Variants of a minibinder against a cupin domain protein

The target is an (S)-ureidoglycine aminohydrolase cupin domain-containing protein from Alphaproteobacteria: MEIARLLHTFAGPLMALAGTMPSWRRPSAPPPPLLAGPVERTHDFPAVQPKETPYWPERSHILSGKPEQSATYIYKSPDGLFAAGIWTCQPGKFRIDFGRAEFIQLIEGVVTVTDAEGVSKTYRAGDAFVTPAGFSGTWDVVEPVKKHFTWYGPEPVW

The starting binder is an 86-residue helical protein: SLSPEDLREAKELLATLKRLKAFIIKNMPGISFDAKEILQRLINAVEYLIAGGEDDEHRIEAIQYLIEQMMGNPDLQEAIRRFLAQ

A model of the two together, with the target as the first chain:
């Protein structure tokens, strides 16, 4: 596929939304429920993460490697203050800021976390740790990482 | 790797996406977390594509998916409409 055709695909949807285009071409998301609210149930973490589209840190934050990432949100609270999910990252070193406090259970891999004062800690599969809100530093993913995470807090300022 | 024309167009797309982000920050501070995440991931993916290297097809597929997610997000639909109307 030529990149020019893909970029033309990007411009087309943006131009269409400038007009009074109907929203009949919305994604496959289901319609909202029309009846009384559902019973609250547990949300399973699957043993195998569902296939996810990859993403990357901001390019200027990548110090080495190709830290291709994925995320699956298992649960987000209706008020937006709490979420739980699965995150993966391929080997690479990058700067990262945590706007929310995050509990992390490392399932697979090896990561070295360095704080703003240059203090480093290395975590391996089976380890758990917390990055408090306002943590700023680097992650050096040495072996491909999978983590289960939860975060709590108001939406970070953009 | 990208052709010179494709590289030029990718840079133009990136500049437009960054201007949209700046517009949202100024005019729509209450936009949802999901909308912010989709747009930022799209910006990052285009930056990564521009940087070049292997797997250009993989990066292009990710960008196409993120554009579809943007087109399906009500907050981003509204943001784009307002941005283009100014």
């Amino acid at each position: 596929m030529e990149i020019a055709r893909l970029l033309h695909t990007f411009a087309g949807p943006l131009m269409a939304l400038a007009g009074t285009m109907p929203s009949w071409r919305r994604p496959s998301a289901p319609p909202p429920p029309l009846l009384a609210g559902p019973v609250e149930r547990t949300h399973d973490f699957p043993a195998v993460q569902p296939k996810e589209t990859p993403y990357w840190p901001e390019r200027s934050h990548i110090l080495s490697g190709k830290p291709e990432q994925s995320a699956t949100y298992i649960y987000k609270s209706p008020d937006g203050l709490f979420a739980a999910g699965i995150w993966t990252c391929q080997p690479g070193k990058f700067r990262i800021d945590f706007g929310r406090a995050e509990f992390i259970q490392l399932i697979e891999g090896v990561v070295t976390v360095t704080d703003a004062e240059g203090v480093s800690k290395t975590y391996r599969a089976g380890d758990a740790f917390v990055t408090p809100a306002g943590f700023s530093g680097t992650w050096d993913v040495v072996e491909p990482v999978k983590k289960h995470f939860t975060w709590y807090g108001p939406e970070p300022v953009w | 790797s990208l052709s010179p024309e494709d590289l030029r167009e990718a840079k133009e797309l990136l500049a437009t996406l960054k201007r949209l982000k700046a517009f949202i920050i100024k005019n729509m501070p209450g936009i949802s977390f999901d909308a912010k995440e989709i747009l930022q991931r799209l910006i990052n993916a285009v930056e990564y594509l521009i940087a070049g290297g292997e797997d250009d097809e993989h990066r292009i597929e990710a960008i196409q998916y993120l554009i579809e997610q943007m087109m399906g997000n009500p907050d981003l639909q509204e943001a784009i409409r307002r941005f283009l109307a100014q």

Binder helices 2 and 3 lie against target T53 to R59, a stretch that is mostly loop. Helices 1 and 2 meet the target's last residue, W158, while further contacts reach its N-terminal segment. All structures and outcomes here come from computation, and none has been measured. Each round makes two swaps in the reference, the best design so far, and is judged against it.

Round 1, Y48V with I67V, is predicted to be strongly damaging. Binder Y48 rests against target W56 and I62, and binder I67 against target F10. Valine shortens both side chains and may leave those surfaces uncovered, but the variant has no reliable placement in which to check this. Neither swap is kept.

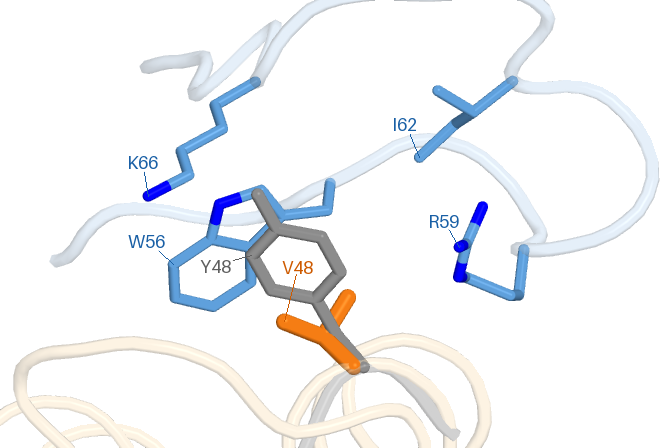
Y48V overlaid on the earlier pose, with the old side chain gray, the new one orange, and target W56, R59, I62 and K66 blue. The close-ups each come from a single predicted structure, whose polar contacts are dashed; the discussion ignores those that don't recur across predictions.

Round 2 pairs I31W with L39I and is also predicted to be strongly damaging. Binder I31 only grazes target E155, whereas binder L39 sits against target W158. A bulky loop residue or branching near the helix backbone could spoil that fit, though no convincing complex emerges to distinguish them. The reference stands.

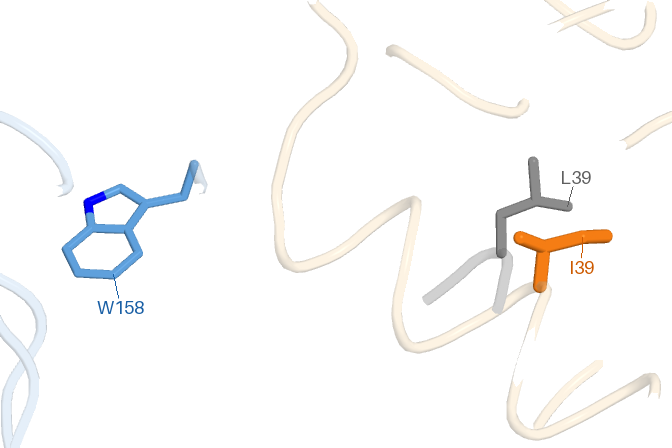
L39I beside target W158.

In round 3, H58R and Y65D are predicted to be strongly advantageous. Arginine turns a hydrogen bond with target E68 into a salt bridge. Aspartate keeps tyrosine's contact with target T53 and adds a hydrogen bond, while binder L66 and Q69 also engage that threonine. The smaller side chain may let helix 3 settle closer, but either swap could contribute. This becomes the reference.

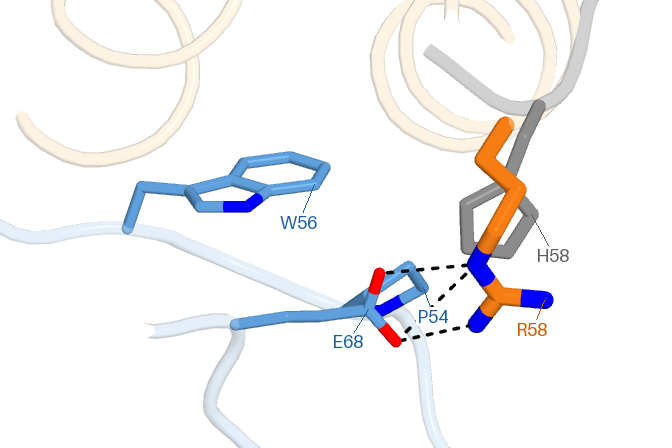
H58R with target P54, W56 and E68.

Round 4 tries L39F and A51I, a pair predicted to be damaging. The positions still touch target W158 and R59, respectively, but the binder shifts, perhaps to accommodate the larger side chains. Both swaps are dropped.

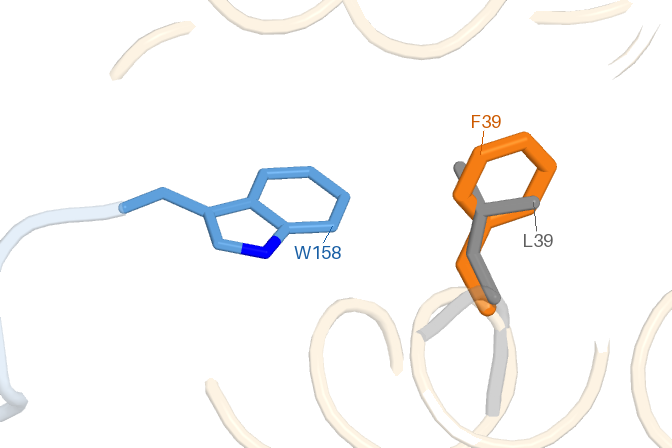
L39F at target W158, with the old binder overlaid on the new pose.

For round 5, I31H with F33Q is predicted to be strongly damaging. Binder F33 lies against target E155 and hydrogen-bonds to it through the backbone; glutamine meets target V157 instead, and histidine finds no lasting partner. The binder moves, separating its K21 and I24 from target W158 and breaking its D34 salt bridge to target K76. The aromatic ring may help hold this end in register. The reference is unchanged.

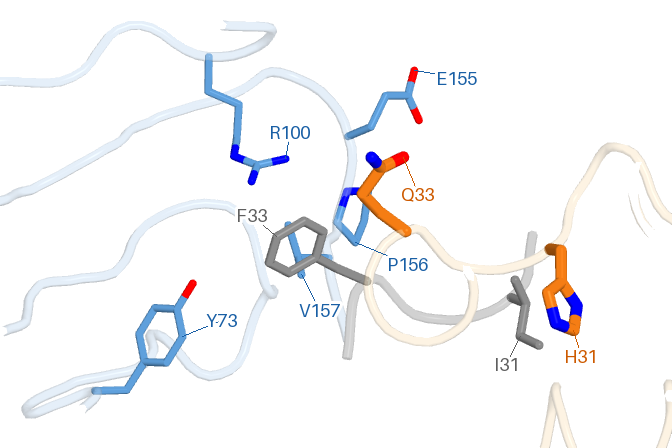
F33Q and I31H near target Y73, R100, E155 and V157.

Round 6, A51G with I67R, is predicted to be tolerated. Glycine nearly gives up contact with target R59, while arginine reaches target T9 and F10 from a position that has no stable contact in the reference. With no net gain, neither is kept.

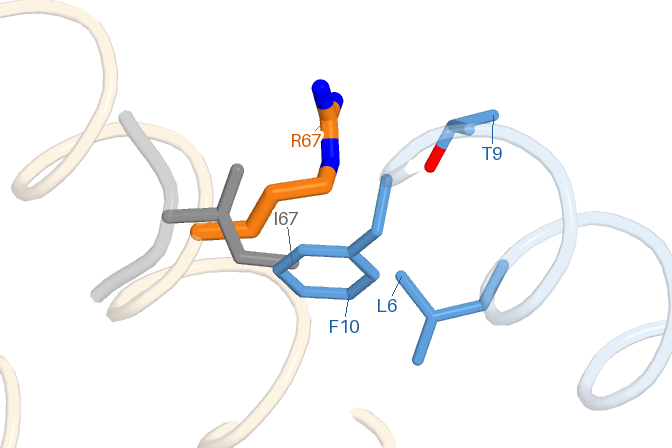
I67R beside target L6, T9 and F10.

The swaps of round 7, E9T and Q40I, are likewise predicted to be tolerated. Position 9 goes from brushing target A4 to resting on target L7. Position 40 trades a hydrogen bond to target W158 for nonpolar contact, and the tryptophan seems to accept either. The reference stays.

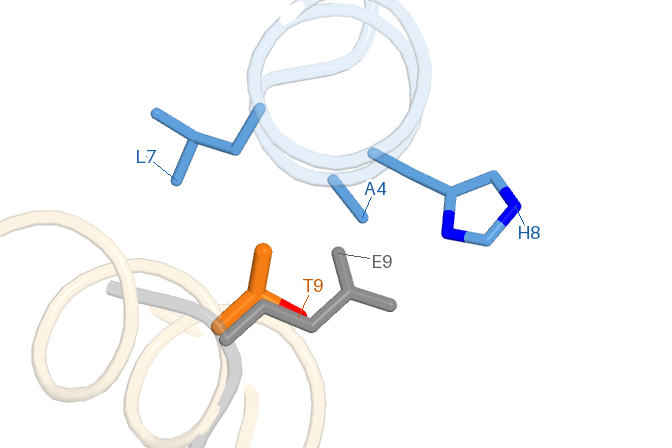
E9T near target A4, L7 and H8.

Round 8 combines A10G and M71L, which are predicted to be tolerated. Position 10, previously without a steady partner, just skims target I3. Position 71 stays hydrophobic and holds target L17 while exchanging target L14 for P13, apparently an even trade. Neither carries forward.

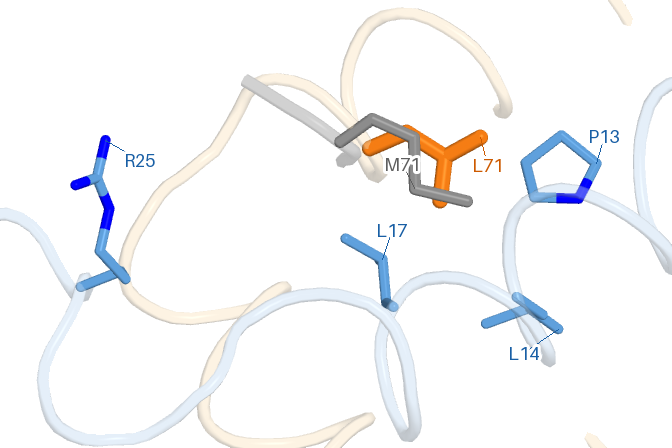
M71L among target P13, L14, L17 and R25.

In round 9, K11Q with M71L is predicted to be tolerated too. Neither residue at position 11 steadily engages the target, and this time leucine retains target L14 but loses L17. The exact packing on this patch appears to matter little. The reference holds.

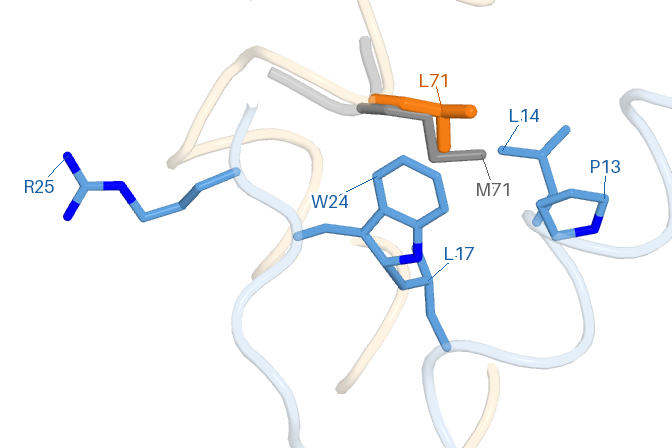
M71L with target P13, L14, L17, W24 and R25.

Round 10 brings A45N and R58H, together predicted to be strongly advantageous. Where alanine simply touches target W56, asparagine contacts target Y55 and W56 and hydrogen-bonds to the backbone of target P54 and W56. An amide both donates and accepts, which suits exposed loop backbone. The restored histidine exchanges the salt bridge to target E68 for a hydrogen bond and leans on target W56, although binder N44, R59 and A62 lose interactions with that residue. The new backbone bonds are a plausible cause, but neither swap is tested alone. This is the new reference.

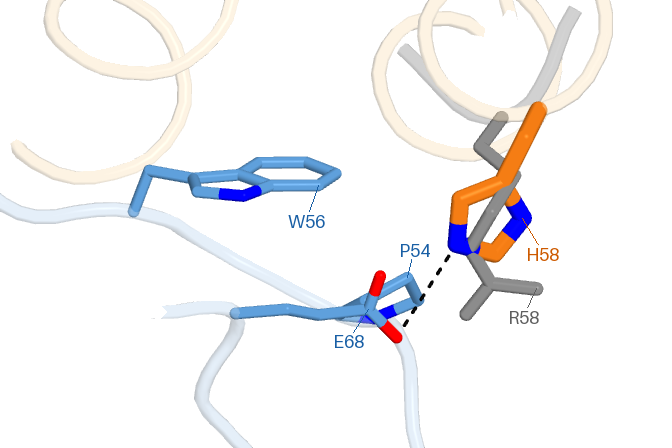
R58H beside target P54, W56 and E68.

Round 11, Y48L with L66V, is predicted to be strongly damaging. In the reference, binder Y48 covers target W56 and I62, and binder L66 meets target T53; the variant cannot be placed with confidence and is dropped. Both aliphatic replacements of the tyrosine have now fared badly, suggesting its ring matters, although each comes with another swap.

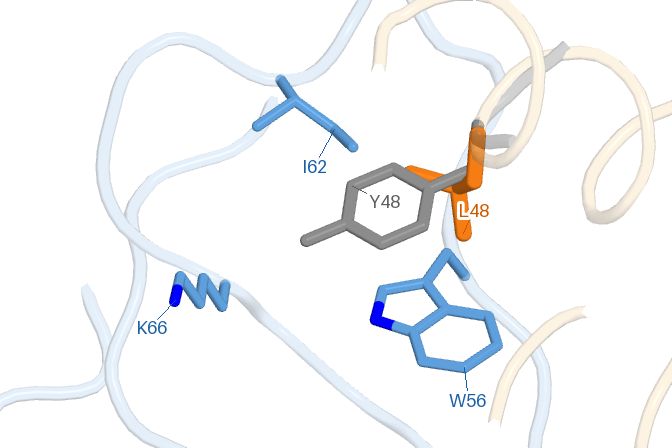
Y48L overlaid on the earlier pose, near target W56, I62 and K66.

In round 12, F33N and D65T are predicted to be strongly damaging. Binder F33 lies against target W151 and E155, and binder D65 against target T53. No dependable pose remains after the swaps. Loss of the aromatic surface would fit round 5, though threonine may also suit helix 3 poorly. The reference stands.

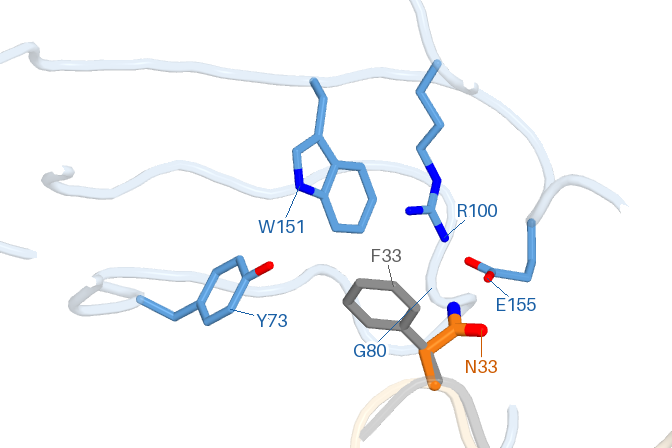
F33N overlaid on the earlier pose, among target Y73, R100, W151 and E155.

Round 13 pairs G52E with R59V and is predicted to be advantageous. Position 52 has no persistent target contact before or after. Valine settles against target W56, which the arginine only brushes, and removes a positive charge that lies near target K66 in the starting complex. Either effect could help, as could replacing a helical glycine. Both swaps enter the reference.

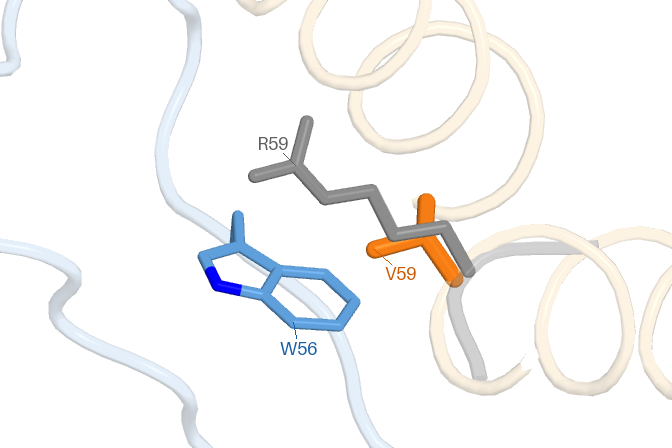
R59V beside target W56.

Round 14, I25N with S32V, is predicted to be tolerated. Asparagine preserves isoleucine's contact with target W158 and adds a hydrogen bond to its backbone, perhaps offsetting the lost hydrophobic surface. Position 32 remains without a steady partner, and binder F33 loses target W151. The pair is not kept.

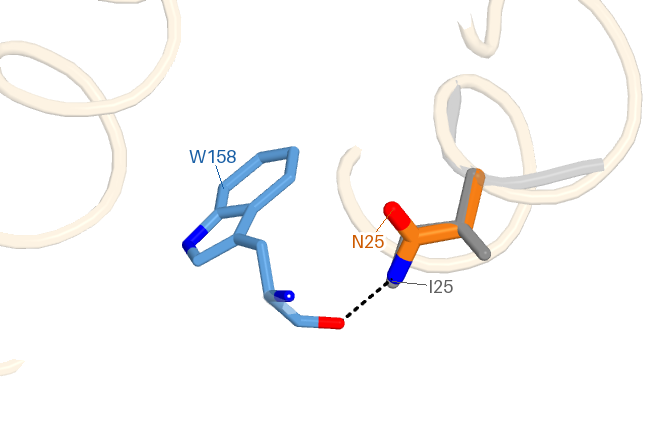
I25N at target W158, with the old binder overlaid on the new pose.

For round 15, I25M and A62L are predicted to be damaging. Methionine still meets target W158, while leucine extends alanine's contact with target P54 to T53 and W56. Binder H58 loses its packing against target W56, so the extra bulk may crowd the loop. The reference is retained.

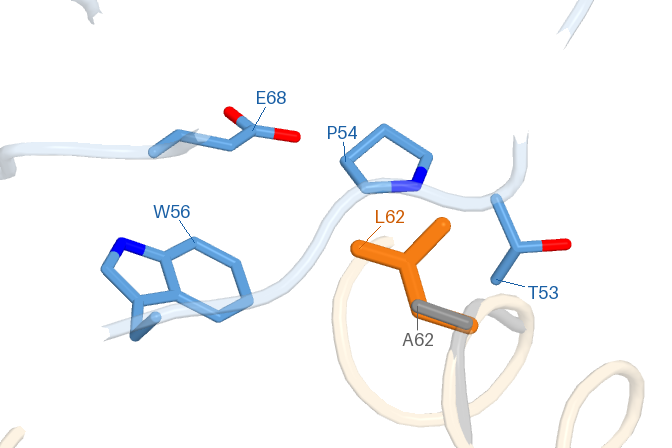
A62L near target T53, P54, W56 and E68, with the old binder overlaid on the new pose.

Round 16 tries K21Q with K36L, which is predicted to be damaging. Both lysines lie along target W158, and binder K36 also forms a salt bridge with target E155. Neither replacement holds a contact, and the binder shifts, taking its I24 and I25 off the tryptophan. Lysine's long stem and charged tip probably suit this aromatic, acidic corner. Both lysines stay.

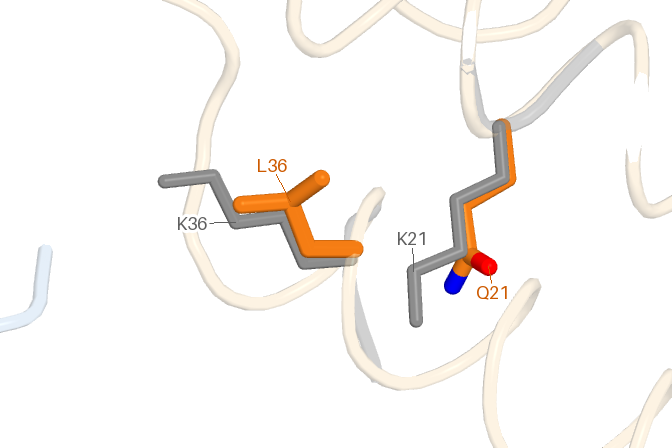
K36L and K21Q, with the old binder overlaid on the new pose.

In round 17, V59E and L66F are predicted to be tolerated. Glutamate touches target W56 as valine does, suggesting that position 59 need not be hydrophobic. Phenylalanine keeps target T53 and adds Y55, but the pair brings no overall gain and is not adopted.

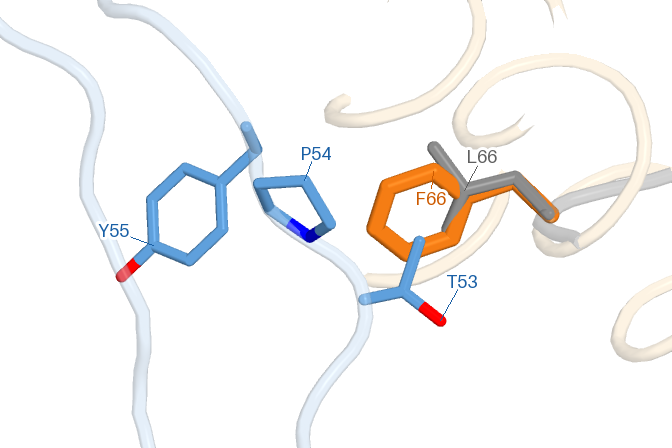
L66F near target T53, P54 and Y55, with the old binder overlaid on the new pose.

The best design is that of round 13, predicted to be far better than the start and differing from it by A45N, G52E, R59V and Y65D: SLSPEDLREAKELLATLKRLKAFIIKNMPGISFDAKEILQRLINNVEYLIAEGEDDEHVIEAIQDLIEQMMGNPDLQEAIRRFLAQ

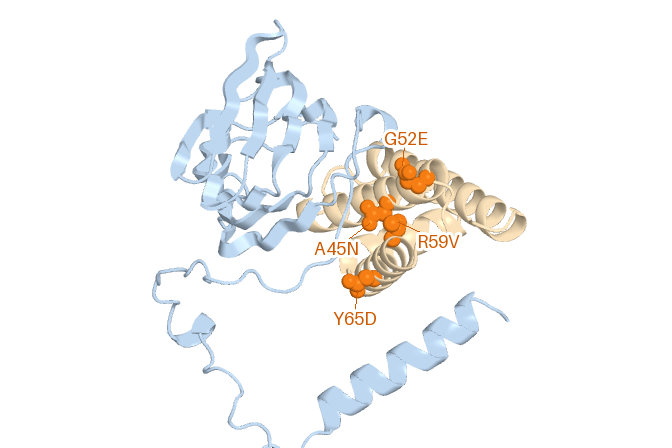
The final complex, with the target pale blue, the binder pale orange and side chains that differ from the start as orange spheres.

The predictions favor a binder that fits closely along target T53 to R59 while also holding the target's C-terminal end, though paired swaps make each residue's role an inference. Along the loop, they favor an amide at binder 45 for the backbone of target P54 and W56, an aromatic ring at binder 48 over target W56 and I62, and hydrogen-bonding side chains at binder 65 and 69 for target T53. Binder H58 reaches target E68, and valine or glutamate at binder 59 can rest on target W56.

At the C-terminal end, they favor phenylalanine at binder 33, aspartate at 34 facing target K76, and binder K21, K36 and L39 around target W158. Binder positions 25 and 40 accept polar or nonpolar side chains, and the face toward the target's N-terminal segment appears fairly permissive. The changes to avoid are removing the rings at binder 33 and 48, losing the two lysines together, reshaping binder L39, and adding bulk at binder 51 or 62.